# Reading a minibinder interface through its mutants

The target was ABC-three component system middle component 5, from Pseudomonas.

Target sequence: MLIYHPAYDAYHCVFRMLSILSVIPSLEYDKARLLDFYLTFPSAVQKITLPKTLSHGKRTAKKFENIYHDPFDPFLIFKDMRAIQISAIGCLVASGIVDRSSYAEGIISRTNVKLPKSLETRISVFFESRPEIGDFILQDLAILPLRGINGLKHRTGLLEYKYDIS

Starting minibinder: EAREFFRELIRRFARSGGDIERFFRDLSRFLRRSDRRAYRRLFRFFLDEAGLSPDEPGVRQAFFVFLYLLVARGRSSNSDELDEFLRRIR

Folding the sequences together gives this model.
Amino acid sequence: MLIYHPAYDAYHCVFRMLSILSVIPSLEYDKARLLDFYLTFPSAVQKITLPKTLSHGKRTAKKFENIYHDPFDPFLIFKDMRAIQISAIGCLVASGIVDRSSYAEGIISRTNVKLPKSLETRISVFFESRPEIGDFILQDLAILPLRGINGLKHRTGLLEYKYDIS
Amino acid sequence: EAREFFRELIRRFARSGGDIERFFRDLSRFLRRSDRRAYRRLFRFFLDEAGLSPDEPGVRQAFFVFLYLLVARGRSSNSDELDEFLRRIR
């Protein structure tokens, strides 16, 4: 990768994971990966098969289209992000911010370890740069179950791809 | 010697005003000139705690964030935990 992109920046990914955990203190690893992807590429929400009650999310997501940074191939980018996301989560586990025993069982759980003020400020700035769509991703989209015919895996198509069908 | 390495990290954290970007800007040069044994022991400790191999994408960035969080925690929380940690780093 010759050009900087936040999808491949583990430092930026730590902020995204901390932002997720600030709203959702405990969630499945795979759901965290999905939410992280949409925080990185909010316009991609337009491609999700949303339930009728959440259809407003597509209009909100359209405001964040970025032809220079938006993925041409969302599936490939999401696949490539896995290693960066693992490194970022690993950092949080090693720092005691994410619970180790829960993570060993596929659950990312925020501990009560306090963050430095500088990081809390960065998280606030991160949310300010994503007006409306950040709340949609972390409050509306995240409520959908991970699995099942109406779940995020199925609706997004990024995880229940042919690898999960065995 | 691990104590002196960590004390230097704390001094650089203080000099940054607790700002992670300023801390990172200075960190690469410090690590190059620091006690290489202390660096390697701390990096190995990080890899083990994070469940990562040294060739994973983003591991170095993650390690730098870990160092920042480690020194920030040592200044703002339980110093007994930090002393215990230093004893574990041989």
């Amino acid at each position: 990768m010759l050009i900087y992109h936040p999808a491949y920046d583990a430092y930026h990914c730590v902020f995204r994971m901390l932002s997720i955990l600030s709203v959702i203190p405990s969630l499945e690893y795979d759901k965290a990966r999905l939410l992280d992807f949409y925080l990185t590429f909010p316009s991609a929400v337009q491609k999700i098969t949303l339930p009728k009650t959440l259809s407003h999310g597509k209009r909100t997501a359209k405001k964040f289209e970025n032809i220079y940074h938006d993925p041409f191939d969302p599936f490939l980018i999401f696949k490539d992000m896995r290693a960066i996301q693992i490194s970022a989560i690993g950092c949080l586990v090693a720092s005691g911010i994410v619970d180790r025993s829960s993570y060993a069982e596929g659950i990312i759980s925020r501990t009560n370890v306090k963050l430095p003020k500088s990081l809390e400020t960065r998280i606030s700035v991160f949310f300010e740069s994503r007006p409306e769509i950040g709340d949609f991703i972390l409050q509306d989209l995240a409520i959908l179950p991970l699995r099942g015919i109406n779940g995020l895996k199925h609706r997004t198509g990024l995880l229940e791809y042919k690898y999960d069908i065995s | 010697e691990a104590r002196e390495f960590f004390r230097e990290l704390i001094r650089r954290f203080a000099r940054s005003g607790g700002d992670i970007e300023r801390f990172f800007r200075d960190l690469s040069r410090f690590l190059r000139r620091s006690d290489r044994r202390a660096y390697r022991r701390l990096f190995r400790f990080f890899l083990d705690e994070a469940g990562l191999s040294p060739d994973e994408p983003g591991v170095r960035q993650a390690f730098f964030v870990f160092l920042y969080l480690l020194v920030a925690r040592g200044r703002s929380s339980n110093s007994d935990e930090l002393d215990e940690f230093l004893r574990r780093i041989r």

Nothing was measured in a lab: every structure and outcome here was computed.

## 1. F46W, A50E, A72Y

The model suggested that these replacements left affinity far lower than in the starting design, the first template (the best design so far). No reliable pose emerged. Binder F46 had rested on target C91 and A94, A50 on target G90, and A72 on target P116. All three side chains grew, so crowding was plausible, especially where alanine had allowed a close approach to glycine.

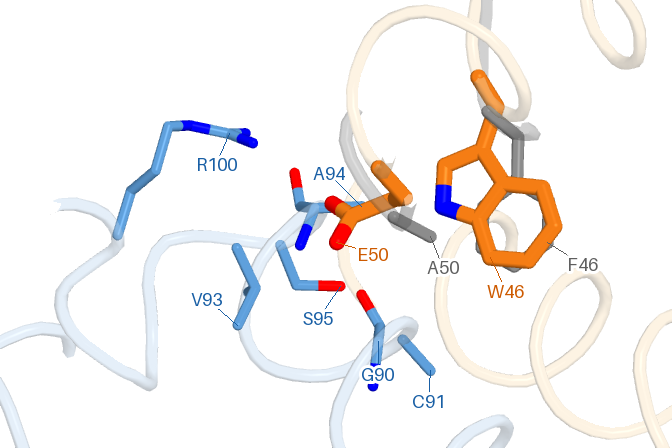
A50E and F46W laid onto the template's pose near target G90, C91 and A94, with old side chains gray, new ones orange and target residues blue. Each close-up shows one of several predicted models, with close polar atoms joined by dashes; the text counts only contacts that most of the models share.

## 2. I20A, E21D, Y68S

This mutant was predicted to perform far worse than the template, and could not be placed with confidence. Binder I20 and E21 had touched target Y11, E21 had formed a salt bridge with target R122, and Y68 had covered target P116 and L119. Shortening all three probably removed too much buried surface.

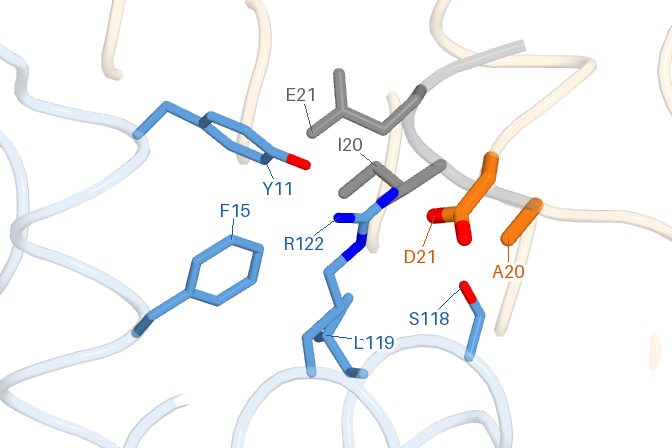
I20A and E21D laid onto the template's pose near target Y11, F15 and R122.

## 3. D19A, D48T, Q61Y

The mutant's predicted grip was much looser. Alanine at binder position 19 gave up a salt bridge to target R122. Q61 had hydrogen-bonded to target D9 and the A10 backbone, whereas tyrosine only grazed A10. Position 48 stayed marginal, so the lost polar contacts were the likelier cause.

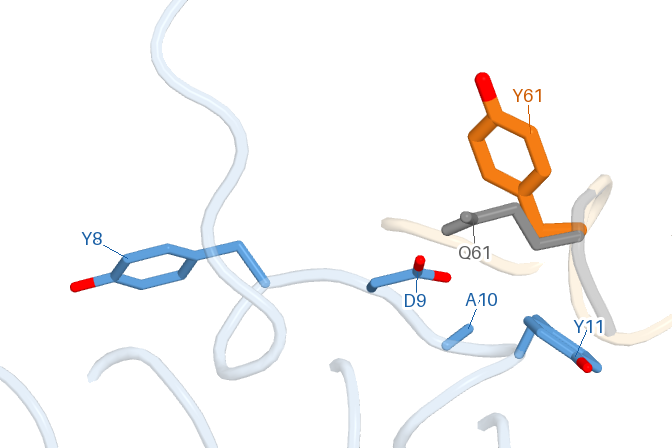
Q61Y beside target D9, A10 and Y11.

## 4. D48E, F66L, R73L

With these replacements, the modelled complex seemed far more loosely bound. Binder L66 still reached target A94, and E48 made no lasting contact. L73 lay against target S95 and V113 but could not supply arginine's hydrogen bond to the S95 backbone. Binder F46 also slipped from target C91 and A94 toward G90, suggesting a wider disturbance.

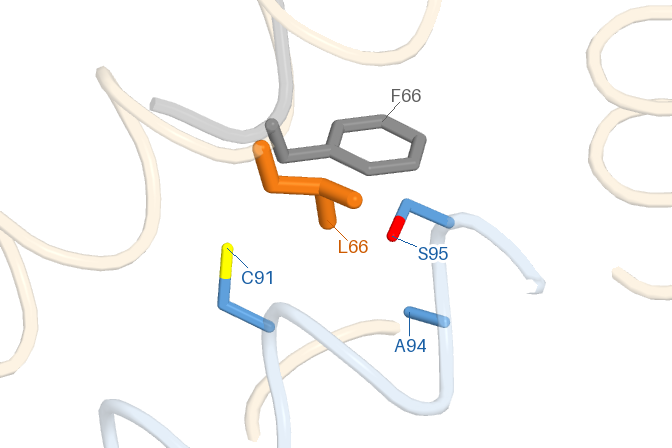
F66L beside target C91, A94 and S95.

## 5. L52R, E56L, Y68L

The model put affinity far below the template's, and found no dependable pose. Binder L52 had packed against target I86 and S87, E56 had skimmed target A83 and S87, and Y68 had covered target P116 and L119. A charge beside hydrophobic I86 might have been costly, as might losing the aromatic ring.

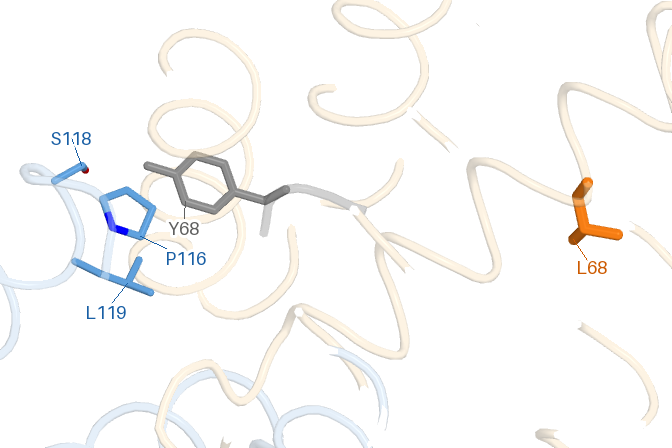
Y68L laid onto the template's pose near target P116, S118 and L119.

## 6. E21D, F24Y, V65T

This mutant was predicted to perform better than the template. The shorter acid at binder position 21 kept its salt bridge to target R122 and added a hydrogen bond to target Y11. Y24 stayed on Y11, while T65, similar in shape to valine, retained target V14 and C91 but left Y11.

Binder I20 also gained target F15 and S118, plus a backbone hydrogen bond with Y11. A closer fit around this tyrosine may have explained the gain, and E21D now looked an unlikely sole cause of mutant 2's loss. All three replacements entered the template.

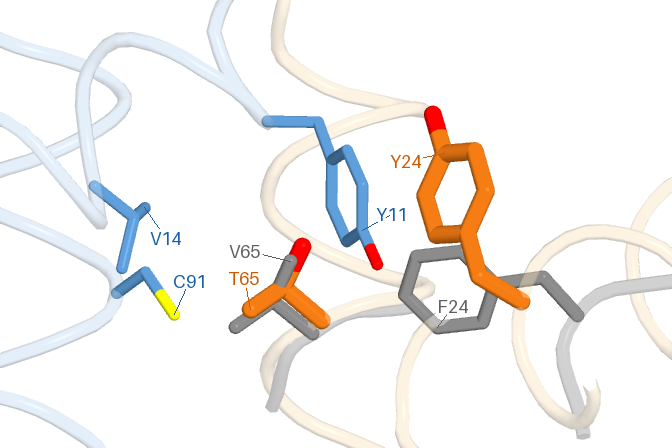
V65T and F24Y beside target Y11, V14 and C91.

## 7. D21E, Y24S, L52N

The predicted grip was far looser than the new template's, with no trustworthy pose. Serine removed the binder ring that had rested on target Y11, and asparagine put a polar group where leucine had met target I86. Weakening two separate packing sites could have sufficed, whatever the longer acid contributed.

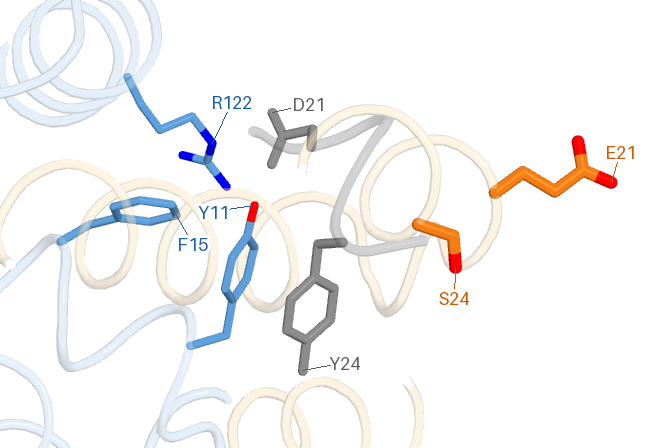
D21E and Y24S laid onto the template's pose near target Y11, F15 and R122.

## 8. Y24F, E49V, L52A

Here the computed complex seemed much more loosely bound. Binder V49 touched target V93 and A94 but lost glutamate's salt bridge and backbone hydrogen bond with target R100. A52 no longer reached target I86, and F24 lost steady contact with target Y11. The added hydrophobic contact apparently could not offset these losses.

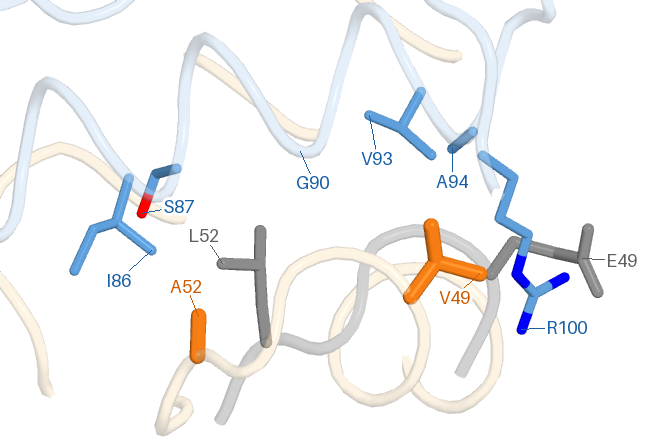
E49V and L52A beside target I86, S87, V93, A94 and R100.

## 9. E56L, Y68L, S76E

The model suggested that these replacements left affinity higher than before. Binder L56 turned a glancing contact into packing against target A83, I86 and S87, a largely nonpolar patch suited to leucine. L68 left target P116 and only brushed Y11 and L119.

Binder S76 had made no steady contact, but E76 reached target P116 and hydrogen-bonded to the S118 side chain and the K117 and S118 backbone. Those residues began a target helix, where exposed backbone NH groups typically welcome a carboxylate.

All three replacements joined the template. Two had appeared in mutant 5, casting suspicion there on L52R, although the backgrounds differed.

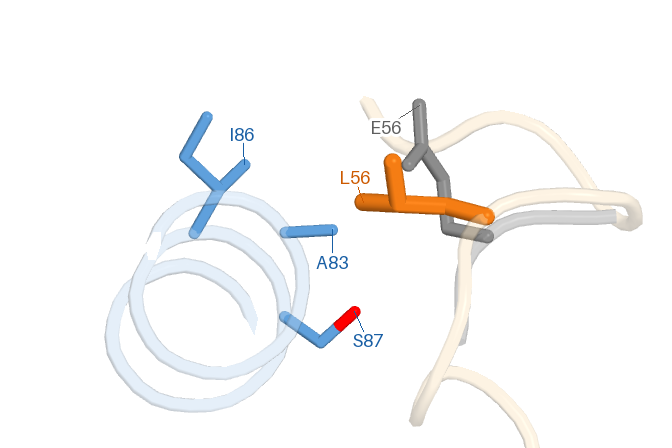
E56L beside target A83, I86 and S87.

## 10. V59A, F66W, R73P

This mutant was predicted to perform worse than the template. Binder A59 gained a backbone hydrogen bond with target S87, and W66 bonded to the target A94 backbone. P73, however, lost the bond to target S95, and binder E76 lost its contacts with target P116 and K117. Proline may have distorted the fourth helix, which carried both residues.

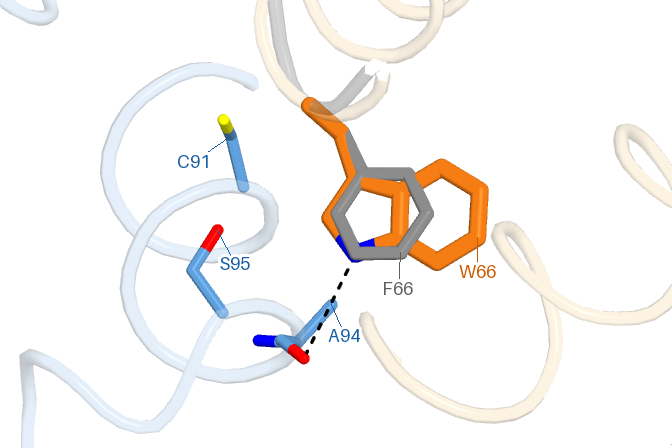
F66W beside target C91, A94 and S95.

## 11. I20L, A72I, R73P

The mutant's predicted grip was looser than the template's. Binder L20 kept most of isoleucine's partners, and I72 added target P116 to its contact with L119. Again P73 lacked the bond to target S95, and binder E76 lost backbone bonds, now to both target K117 and S118. The repetition implicated proline without isolating it.

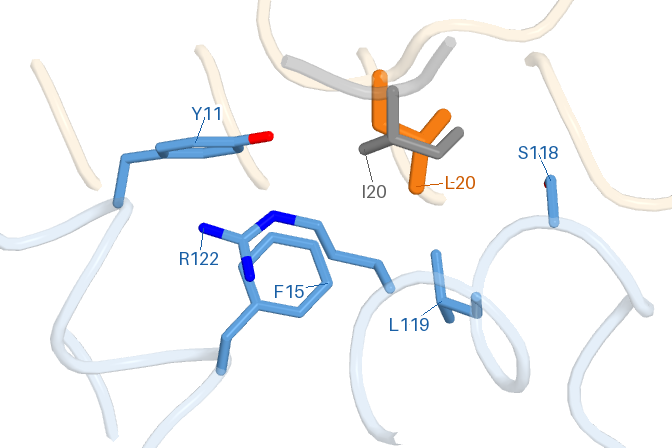
I20L beside target Y11, F15, S118, L119 and R122.

## 12. E1S, D48R, R90E

With these replacements, the modelled complex seemed about as tightly bound as before, and the template was kept. None of these binder positions touched the target steadily before or after, which probably explained why even charge reversals were tolerated.

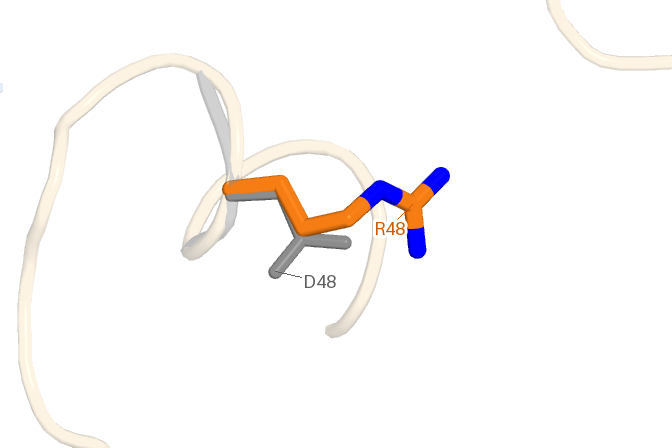
D48R, with no target residue near enough to be drawn.

## 13. D21E, E49D, R73K

The model suggested that these conservative replacements left affinity far lower. Binder E21 and D49 kept their salt bridges to target R122 and R100. K73 preserved the charge but lost the hydrogen bond to the target S95 backbone, and binder I20 left target F15. Exact reach and geometry appeared to matter beyond charge.

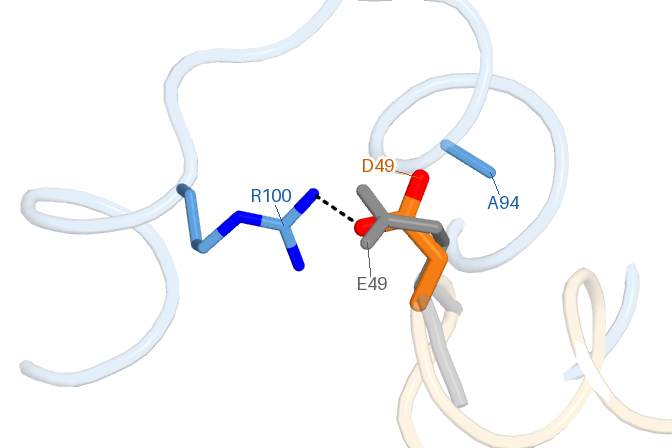
E49D beside target A94 and R100.

## 14. F46M, E49P, L68F

This mutant was predicted to perform far worse than the template, and its pose was uncertain. Methionine replaced the binder ring on target C91 and A94, while proline removed the acid paired with target R100 and risked bending the third helix. Either could have outweighed any benefit from a larger residue near target L119.

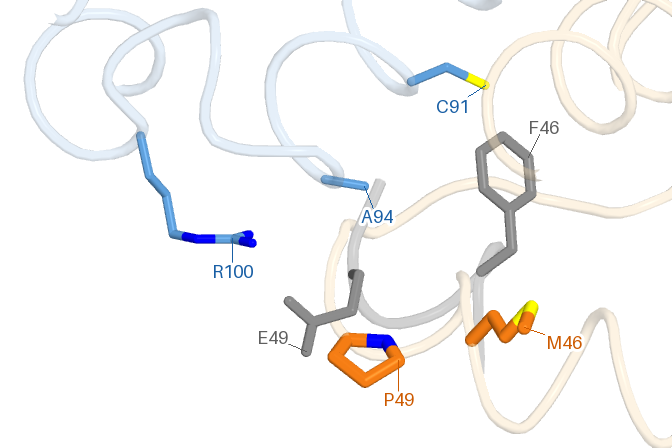
E49P and F46M beside target C91, A94 and R100.

## 15. F13T, P57L, A62V

The computed grip was much looser. Binder T13 lost a faint contact with target S118, L57 moved from target A83 to I84, and V62 added target A10 and C91 to its contact with S87. Farther away, binder D21 lost its hydrogen bond to target Y11. The extra bulk may have shifted the binder, though the contacts gave no clear explanation.

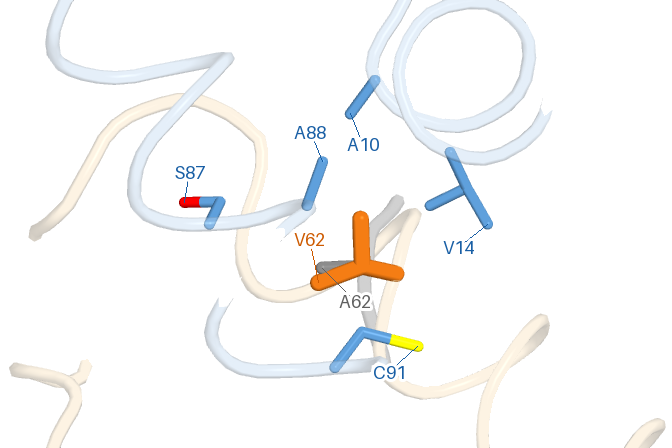
A62V beside target A10, V14, S87 and C91.

## 16. D21E, Q61M, R73Q

With these replacements, the predicted complex seemed far more loosely bound. Binder E21 retained target R122 but lost the hydrogen bond to Y11. M61 packed against target A10 and Y11 without bonding to the A10 backbone, and Q73 touched target P116 without bonding to S95. Packing seemed a poor substitute for these directional contacts.

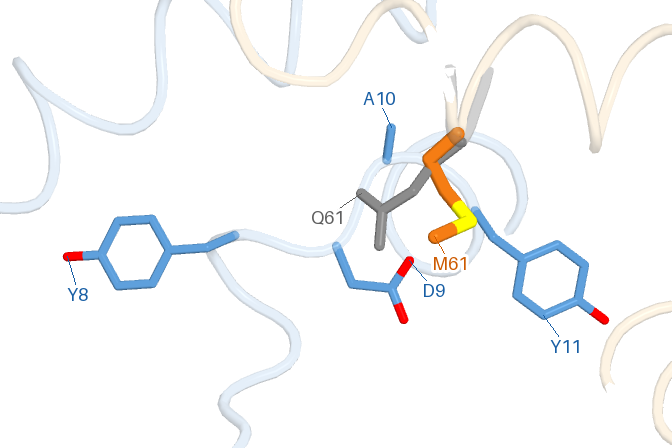
Q61M beside target D9, A10 and Y11.

## 17. D21E, Y24M, R73M

The model placed affinity far below the template's. Binder E21 kept only its salt bridge to target R122, M24 scarcely reached target Y11, and M73 touched target P116 but could not bond to S95. Binder I20 also left target F15 and L119, suggesting that the cluster around Y11 had loosened.

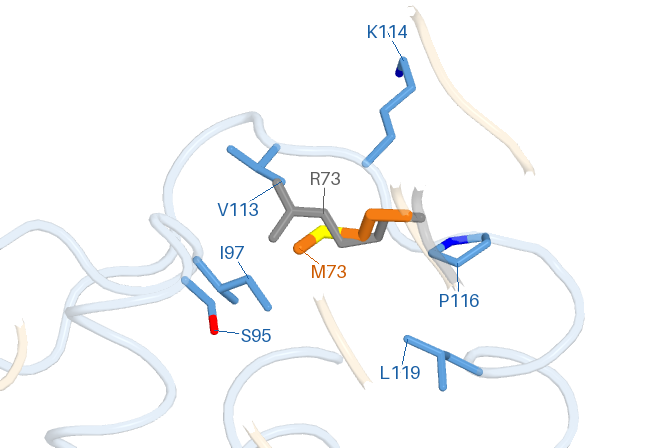
R73M beside target S95, V113, K114 and P116.

## 18. E49R, T65M, A72W

This mutant was predicted to perform far worse than the template. Binder R49 gained a hydrogen bond to the target A94 backbone but replaced the salt bridge to target R100 with a like charge. M65 kept threonine's partners. W72 reached target P116 and S118, while binder R73 lost P116 and E76 lost its bond to the S118 backbone. Charge repulsion and crowding were both plausible causes.

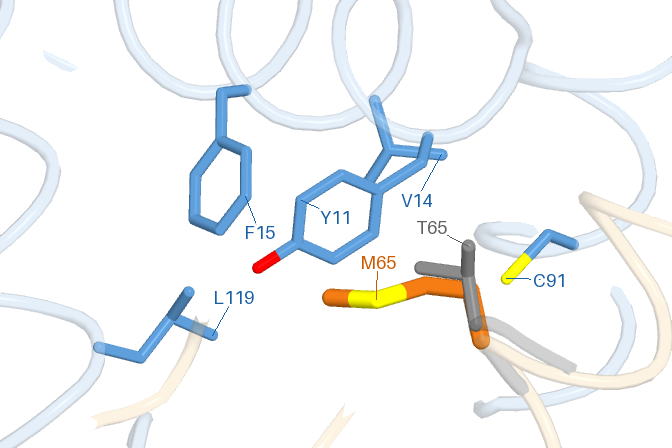
T65M beside target Y11, V14 and C91.

## What the target wanted from a binder

The best design overall was mutant 9, which carried E21D, F24Y, E56L, V65T, Y68L and S76E. It was predicted to bind better than the starting design, with a confidently modelled interface.

Final sequence: EAREFFRELIRRFARSGGDIDRFYRDLSRFLRRSDRRAYRRLFRFFLDEAGLSPDLPGVRQAFFTFLLLLVARGRESNSDELDEFLRRIR

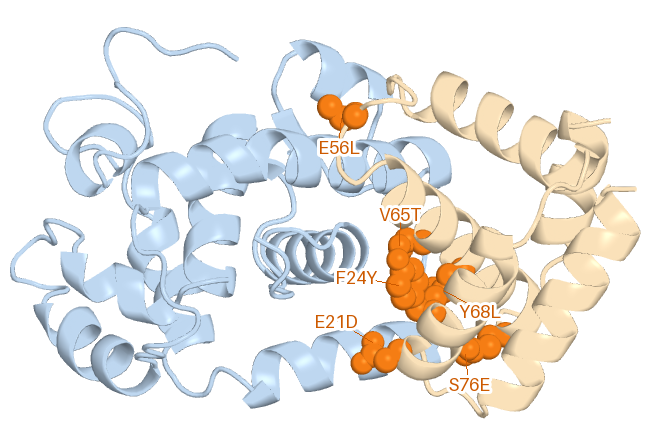
The whole final complex, with the target pale blue, the binder pale orange and side chains that differ from the start as orange spheres.

Because replacements always came in groups, each preference remained an inference. Around target Y11, F15 and R122, the predictions favored a branched hydrophobic residue at binder position 20, a short acid at 21 and tyrosine at 24. Along the target helix from A83 to S95, they favored leucines at binder positions 52 and 56, phenylalanines at 46 and 66, and small residues at 50 and 62. Compact binder T65 suited target V14 and C91.

The favored polar anchors were binder Q61 for the target A10 backbone, E49 for target R100, R73 for the target S95 backbone, and E76 for target K117 and S118.

The predictions argued against shrinking binder position 52 or making it polar, adding bulk at 50, 62 or 72, and putting proline into the contacting helices. Every mutant that replaced E49, Q61 or R73 fared worse, even when the charge was preserved. Binder positions 1, 48 and 90 appeared free to vary.